User: What is the target, and where does the binder sit?

Model: The target is the glucose-6-phosphate dehydrogenase assembly protein OpcA C-terminal domain-containing protein from Mycobacteriales, possibly just one domain of it. The site combines a strand near its N-terminus with nearby loops and helices. All structures and binding outcomes here come from computation rather than measurement.

User: Here is the target sequence: MGRLANRRITDATYAPDPRAAITRRLDSYAPGDTDLAWSRITFWRALLASALDVPPYEPIESVTVSGLAEEPALDILAGWLAAKLECPIHRKTGELKVVLHRPSVSVGIERPQTGRTATLTRTSEPDQRFALARRETRDCLAEELRRLDADEVYAEALAGIGKVVYE

And here is the starting design, a 63-residue minibinder: HNFNLIIEIEIGPKYRIRVEIDGKIMRVYANSKDEAFLKIMKIVAKRLSERLKDEKLKIKLIN

The predicted pose of the binder on its target:
């Protein structure tokens, strides 16, 4: 049985304290719940998963997730990484950038906060540029309204926020 | 100044929908998933458009 009887969709982005809002979603979580901060990072998650599957296959030592302190999408992104990788995930304030640190190489994705183009950086490789605009709220909502099953990965990412190292 | 978005959907013989935006609650019903989708998207899009207009005006008044 995977069909939902109830949905509750929120958006921590506009809460008075967005980080506190997304962090506390775990406390009231029920199947069918989601937050648009989560849907906003669908493409970031896909890119990072792809980046993890490239040689050299050294263990990830840590990840740095940097960006605006008031951007809760980055907090839940860090939570997802903390749940998925089981290595230190550092949340920093700064330019919008996620860096996967391996012993001999690093892979990073960065985008100007208001930009539409991101840069993929890799140790000893040329940079690559690609489209990665911030997802609009309407697109995030449309994604969630089409969901038929409980989003267990969302719940795991929420739980992962508690493991994030805030700097 | 709080902007809250909370959408609750109860799925049964009909869709019972509660949309809360900035403390204003709107309740609608739909007879299908497609109708529910369109009603929700329309409500949210209208409210977000109104918010963007207000933010541009505030920015202009500050600087």
């Amino acid at each position: 049985m995977g069909r939902l009887a109830n949905r509750r969709i929120t958006d921590a982005t506009y809460a008075p304290d967005p980080r506190a809002a997304i962090t506390r979603r775990l406390d009231s979580y029920a199947p069918g719940d989601t937050d648009l901060a989560w849907s906003r990072i669908t493409f970031w998650r896909a890119l990072l998963a792809s980046a993890l599957d490239v040689p050299p296959y050294e263990p990830i030592e840590s990840v740095t997730v940097s960006g605006l302190a008031e951007e809760p999408a980055l907090d839940i992104l860090a939570g997802w990484l903390a749940a998925k990788l089981e290595c230190p995930i550092h949340r920093k304030t700064g330019e919008l950038k996620v860096v996967l640190h391996r012993p001999s190489v690093s892979v990073g994705i960065e985008r100007p906060q208001t930009g539409r183009t991101a840069t993929l950086t890799r140790t000893s490789e040329p940079d690559q540029r690609f489209a990665l605009a911030r997802r609009e709220t309407r697109d995030c909502l449309a994604e969630e309204l089409r969901r038929l099953d409980a989003d267990e990965v969302y719940a795991e990412a929420l739980a992962g926020i508690g493991k994030v190292v805030y700097e | 100044h709080n902007f809250n978005l909370i959408i609750e959907i109860e799925i049964g013989p009909k869709y019972r929908i509660r949309v809360e935006i900035d403390g204003k609650i709107m309740r609608v019903y739909a007879n299908s998933k497609d109708e529910a989708f369109l009603k929700i998207m329309k409500i949210v899009a209208k409210r977000l458009s109104e918010r963007l207009k207000d933010e541009k005006l505030k920015i202009k008044l500050i600087n």

Phe37, in the binder's helix, rests against target Ala142, Leu145 and Arg146. What's the verdict on Phe37Ala?

Model: Neutral. Predicted binding is about unchanged, and Phe37 stays. Alanine keeps only the Leu145 contact, which suggests the ring's other contacts add little in this design.

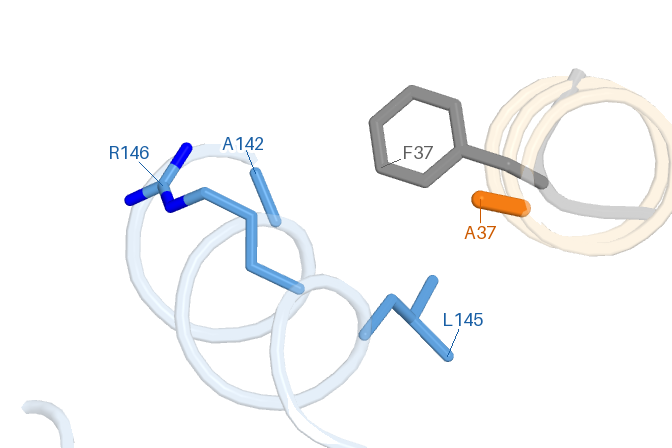
Phe37Ala beside target Ala142, Leu145 and Arg146, with the old side chain gray, the new one orange and target residues blue. Only one of the repeated predictions is pictured each time, with dashes for its possible hydrogen bonds; the description keeps to bonds found in a majority of the models.

User: Leu5, on the binder's first strand, touches target Asp11. Does the Leu5Ser variant bind more tightly than the starting design?

Model: No, it is predicted to bind far less tightly. Serine only grazes target Ile9 and Thr10, and the binder shifts. Its Glu10 gains a salt bridge to target Arg3, but contacts with target Tyr14, Pro16 and Leu141 are lost. Leucine's bulk may help keep the strand in position.

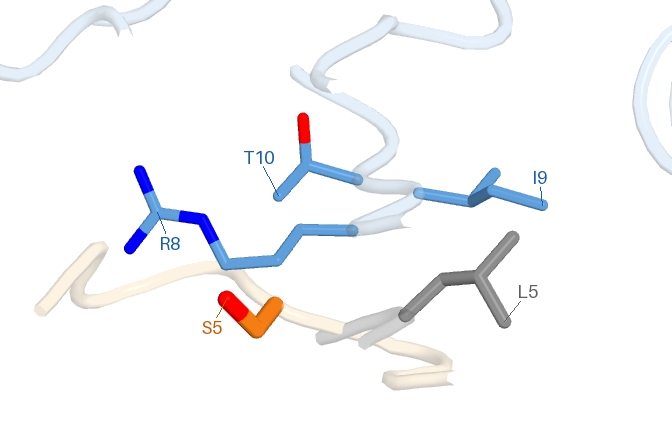
Leu5Ser near target Arg8, Ile9 and Thr10, with the old binder laid onto the new pose.

User: Binder Ile11, on the same strand, touches target Ala5 and shares a backbone hydrogen bond with it. True or false: Ile11Lys weakens binding.

Model: True, modelled binding becomes much weaker. Lysine contacts and hydrogen-bonds to target Asn6 and Leu148 instead. Losing the Ala5 pairing probably costs more than these bonds repay, and beta-branched isoleucine generally suits a strand better.

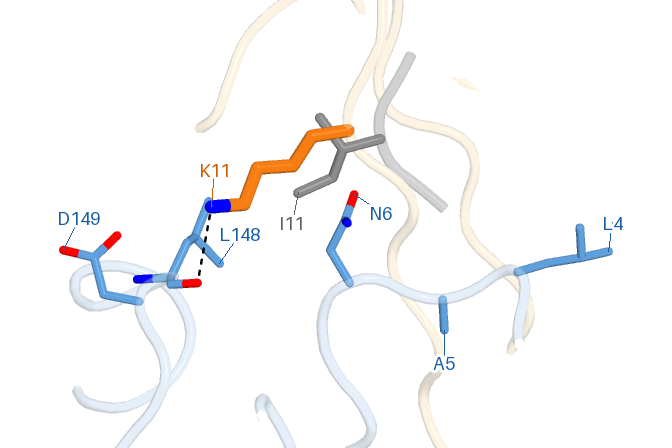
Ile11Lys with target Ala5, Asn6 and Leu148.

User: Binder Leu5 meets target Asp11, and binder Phe37 meets target Ala142, Leu145 and Arg146. Does Leu5Val with Phe37Tyr bring about stronger binding?

Model: No, computed binding weakens greatly. The binder cannot be placed reliably on the target, so no contacts explain the result, and neither edit can be singled out.

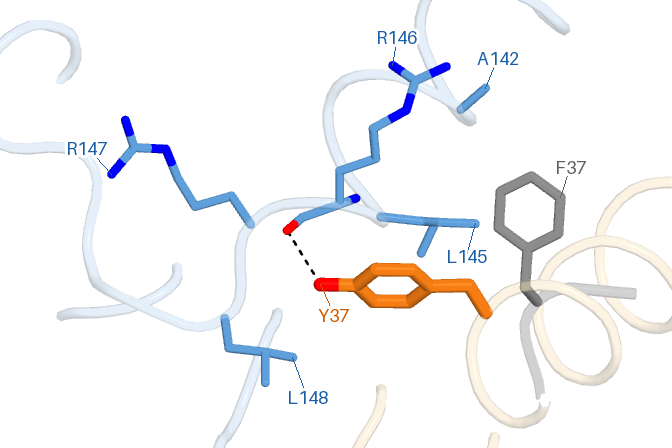
Phe37Tyr with target Ala142, Leu145 and Arg146.

User: The binder's strand residue Ile9 touches target Arg7 and pairs with its backbone, while its helix residue Ile40 touches target Leu145. Explain what Ile9Val with Ile40Val does.

Model: The pair impairs predicted binding. Val9 keeps both interactions, but Val40 merely brushes target Leu141, and binder Met41 loses target Ala142 and Leu145. Looser packing between the helices is a plausible cause, though the edits aren't tested separately.

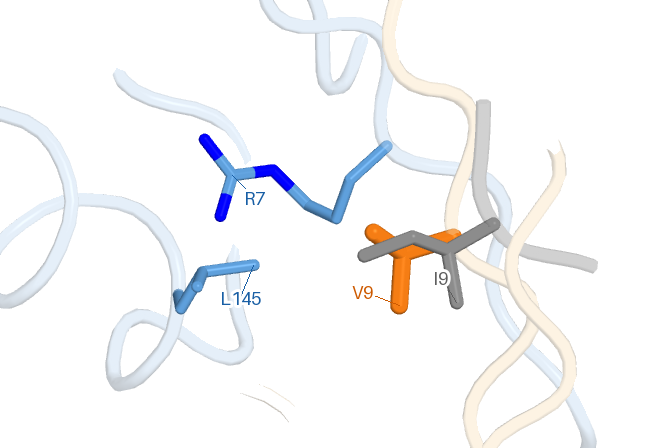
Ile9Val with target Arg7 and Leu145.

User: Asn2, in the binder's opening loop, lies against target Pro16. Should I expect Asn2Arg to boost binding?

Model: Yes, a boost is predicted, and this becomes the best design so far. Arginine touches the same proline, so the contacts don't readily explain the gain. Its longer side chain may cover the ring better.

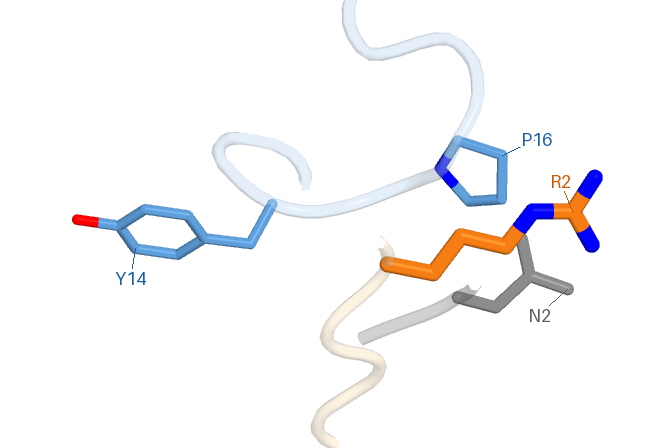
Asn2Arg beside target Tyr14 and Pro16.

User: With Arg2 carried forward, Lys33 in the binder's helix touches target Arg146 and Leu148 and hydrogen-bonds to the Arg146 backbone. What's the verdict on Lys33Asp?

Model: Unfavourable, with weaker predicted binding. Aspartate makes no lasting target contact, and other contacts are gained and lost across the interface. It is probably too short and polar to replace lysine's packing, and it cannot donate that hydrogen bond.

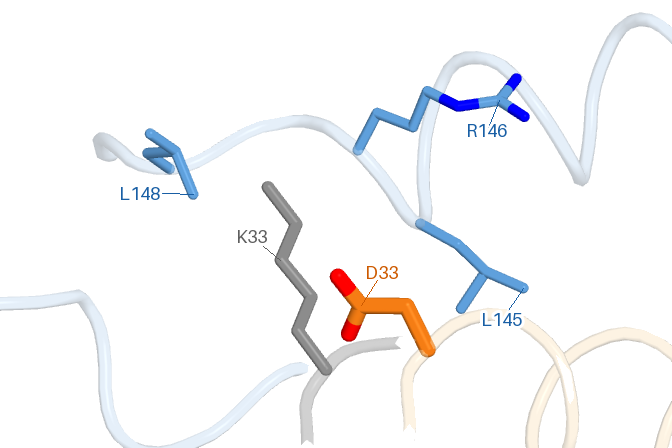
Lys33Asp with target Leu145, Arg146 and Leu148.

User: Binder Lys33 still reaches target Arg146 and Leu148, whereas Ile59, farther along the binder's helix, has no steady target contact. Does the variant with Lys33Ile and Ile59Glu bind more tightly than the best design so far?

Model: Yes, more tightly in the predictions, and both edits are kept. Ile33 settles against target Leu145, while Glu59 stays off the interface. Binder Phe37 gains target Arg138 and Leu141, although some contacts elsewhere disappear. A nonpolar residue at 33 plausibly suits the leucine surface, but the credit belongs to the pair.

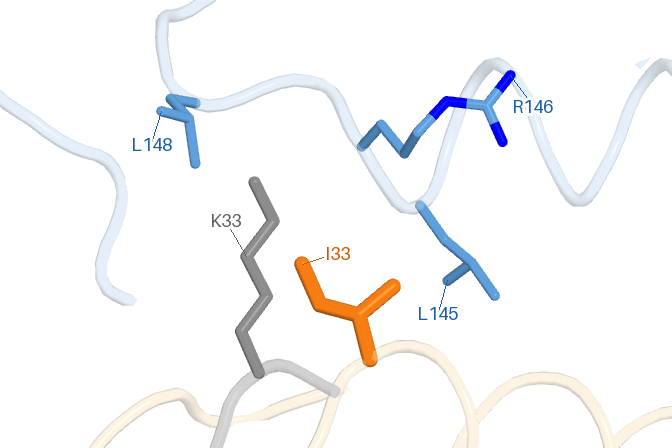
Lys33Ile with target Leu145, Arg146 and Leu148.

User: Binder Arg2 now hydrogen-bonds to the backbones of target Thr13 and Ala15 and touches Ala15, Pro16 and Pro18. True or false: Arg2Met weakens binding.

Model: False; computed binding barely shifts, and Arg2 stays. Methionine retains only the Pro16 contact. Since it matches arginine, which beats asparagine, a long side chain against the proline may matter more than charge or hydrogen bonds.

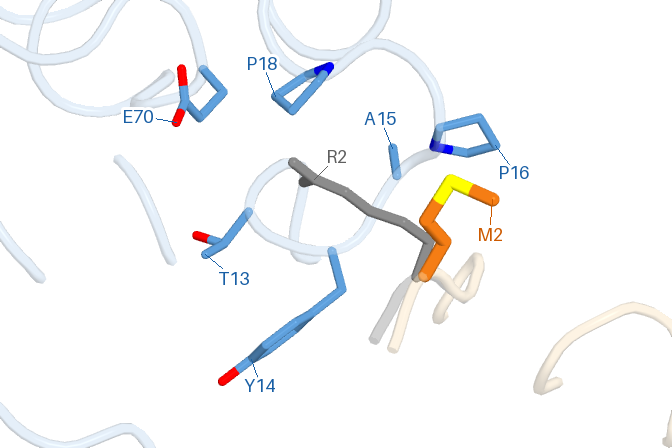
Arg2Met with target Thr13, Ala15, Pro16 and Pro18.

User: On the binder's strand, Leu5 now only grazes target Ile9, Thr10 and Asp11, and Glu10 grazes target Ala5 and Asn6. Does Leu5Ser with Glu10Gly bring about stronger binding?

Model: No, predicted binding weakens. The new residues keep those faint contacts, but binder Ile7 stops packing against target Ile9, as does binder Ile9 against target Arg7. Serine and glycine may make the strand too flexible to hold its neighbours in place.

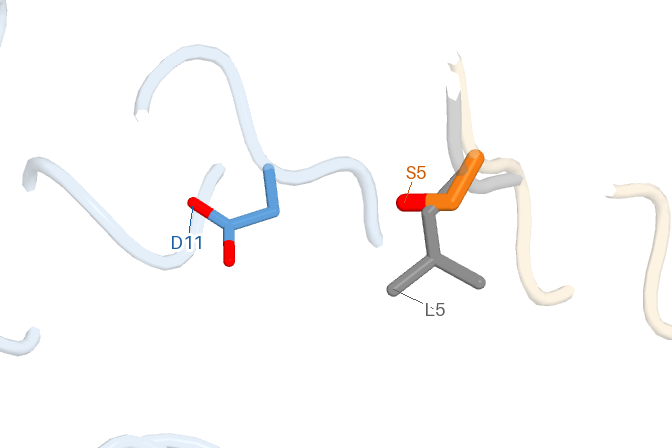
Leu5Ser beside target Asp11.

User: Binder Ile7, midway along that strand, lies against target Ile9 and pairs with its backbone. Explain what Ile7Val does to binding.

Model: It impairs modelled binding. Valine keeps the backbone hydrogen bond but loses the packing, and binder Arg2 loses its bond to target Ala15. Both side chains suit strands, so the likely problem is reach, valine being one carbon smaller.

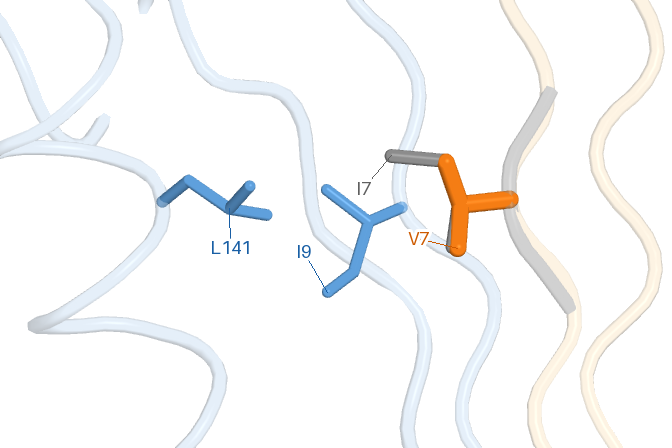
Ile7Val with target Ile9 and Leu141.

User: Asn4, in the binder's opening loop, brushes target Ala15 and Pro16. Should I expect Asn4Phe to boost binding?

Model: No, expect essentially no change, so Asn4 stays. The ring rests on target Pro16, and binder Leu48 and Arg51 reach target Tyr14. However, binder Arg2 loses its bond to target Ala15 and its Pro18 contact, and binder Ile40 loses target Leu145. The gains and losses seem to cancel.

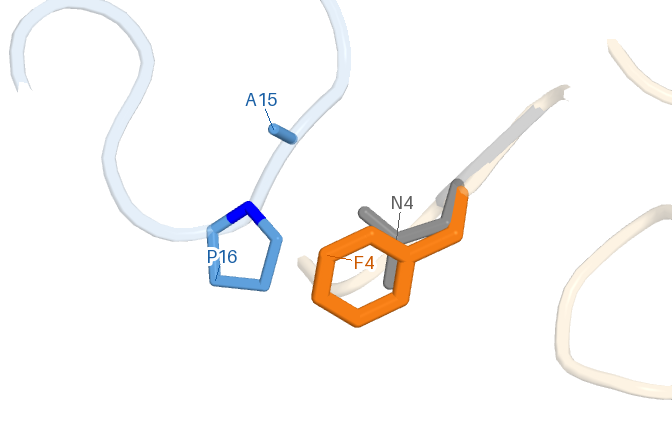
Asn4Phe beside target Ala15 and Pro16.

User: Binder Leu5 skims target Ile9, Thr10 and Asp11, while binder Phe37 covers target Arg138, Leu141, Ala142 and Leu145. What's the verdict on Leu5Gly with Phe37Glu?

Model: Unfavourable, with far weaker predicted binding. Gly5 gains a backbone bond to target Asp11, and Glu37 touches target Leu145 and forms a salt bridge with Arg146. Yet the binder shifts, and its Ile7 and Ile9 lose their packing. A floppier strand, a charge on a largely nonpolar patch, or both could be responsible.

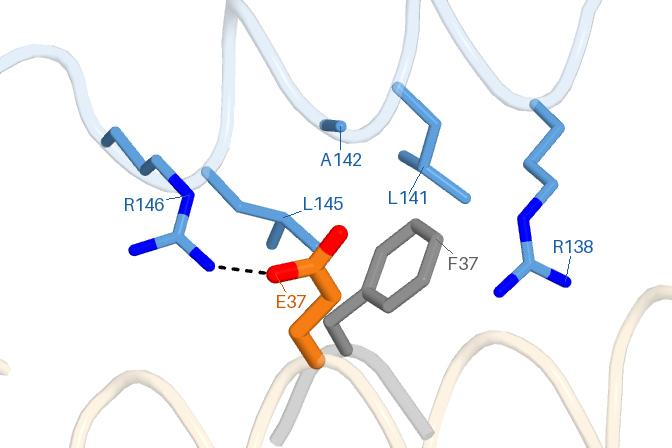
Phe37Glu with target Arg138, Leu141, Ala142, Leu145 and Arg146.

User: Ile40, in the binder's helix, sits against target Leu141 and Leu145. Does the Ile40Met variant bind more tightly than the best design so far?

Model: No, it is computed to bind far less tightly. Methionine keeps Leu145 but loses Leu141, and binder Ile7 no longer packs against target Ile9. Since methionine is also nonpolar, isoleucine's compact, branched shape appears to be what counts.

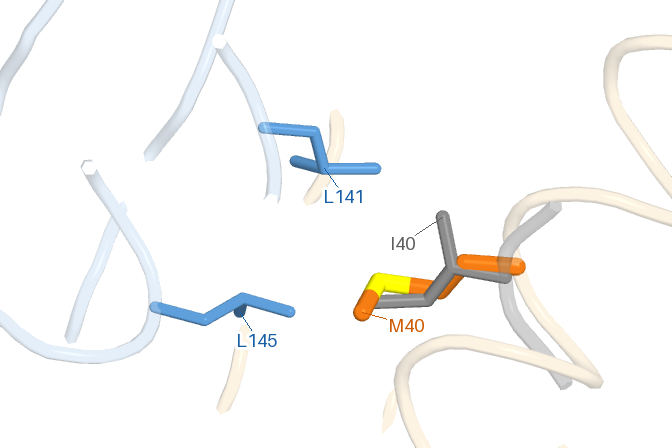
Ile40Met beside target Leu141 and Leu145.

User: Binder Ile7 pairs with and touches target Ile9, and binder Ile40 meets those two target leucines. True or false: Ile7Tyr with Ile40Tyr weakens binding.

Model: True, predicted binding becomes far weaker. No reliable bound arrangement emerges, so there are no contacts to interpret. Two large rings with polar hydroxyls may overcrowd the space the isoleucines fill.

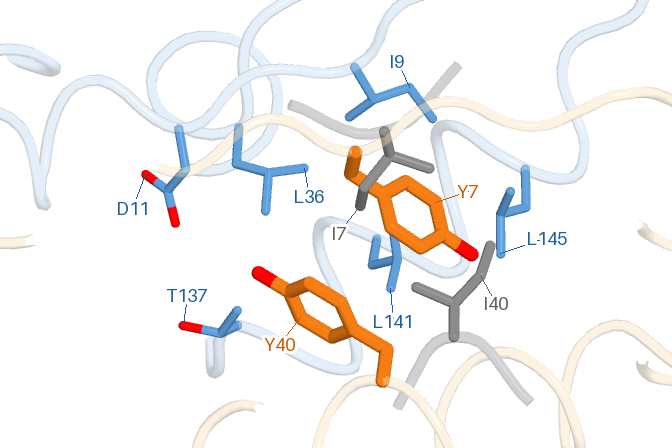
Ile7Tyr and Ile40Tyr with target Ile9, Thr137, Leu141 and Leu145.

User: Met41, in the binder's helix, touches target Arg138 and Leu141. Does Met41Phe bring about stronger binding?

Model: Yes, stronger binding is predicted, and the edit is kept. Phenylalanine touches the same residues, while binder Leu48 gains target Tyr14 and Thr137, and binder Arg2 loses target Pro18. The rigid, flat ring probably fits the leucine and the arginine's long side chain better than flexible methionine does.

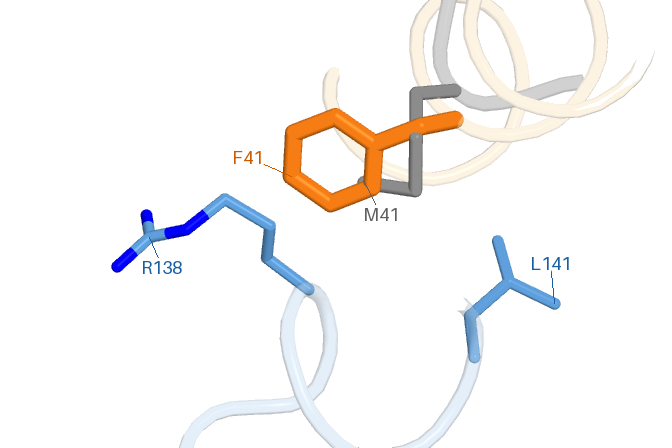
Met41Phe beside target Arg138 and Leu141.

User: Ile62, near the end of the binder's helix, has no lasting target contact. Explain what Ile62Leu does.

Model: It leaves predicted binding about unchanged, and Ile62 stays. Leucine doesn't engage the target either, which probably explains why this conservative edit matters so little.

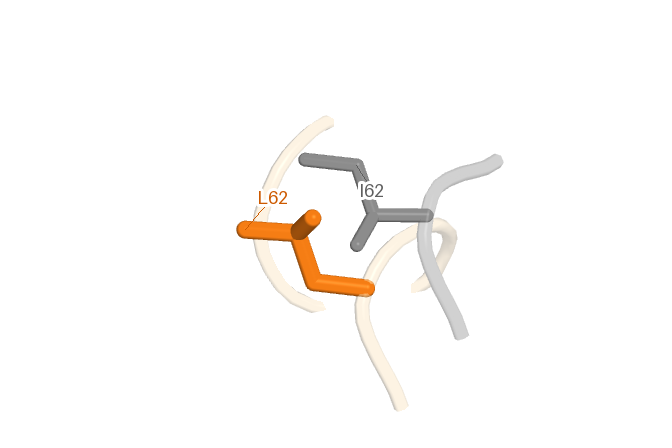
Ile62Leu, with no target residue close enough to be drawn.

User: Which design is best overall?

Model: The one carrying Asn2Arg, Lys33Ile, Met41Phe and Ile59Glu. It is predicted to bind far better than the start, and its interface is modelled with confidence.

Its sequence is: HRFNLIIEIEIGPKYRIRVEIDGKIMRVYANSIDEAFLKIFKIVAKRLSERLKDEKLKEKLIN

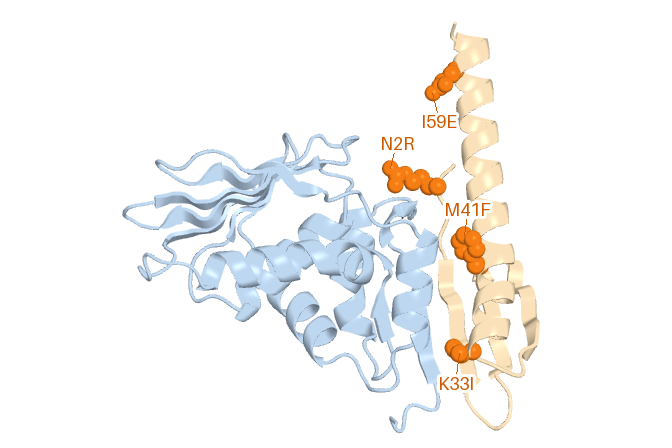
The final complex, with the target pale blue, the binder pale orange and side chains that differ from the start as orange spheres.

User: What does this target want from a binder?

Model: The predictions favor a strand that pairs with the target's backbone, with binder Ile7, Ile9 and Ile11 bonding to target Ile9, Arg7 and Ala5, respectively. Isoleucine beats valine at 7 and lysine at 11. Leucine is favored at 5 despite its light contact, since every variant replacing it fares worse.

They also favor a nonpolar helix face over target Leu141 and Leu145, with branched isoleucine at binder position 40 and aromatic phenylalanine at 41. Binder Ile33 and Phe37 extend that face, although Ile33 is only tested alongside Glu59, and alanine is tolerated at 37 in the starting design. Nearby, binder Phe3, Leu48 and Arg51 gather around target Tyr14, and a long side chain at binder position 2, arginine or methionine, suits target Pro16.

The predictions argue against aspartate at 33, methionine at 40 and serine at 5. Paired edits also cast doubt on glycine in the strand, tyrosine at 7, 37 or 40, valine at 40 and glutamate at 37. Above all, they favor preserving strand pairing and close nonpolar packing, because new salt bridges do not rescue the variants in which the binder shifts.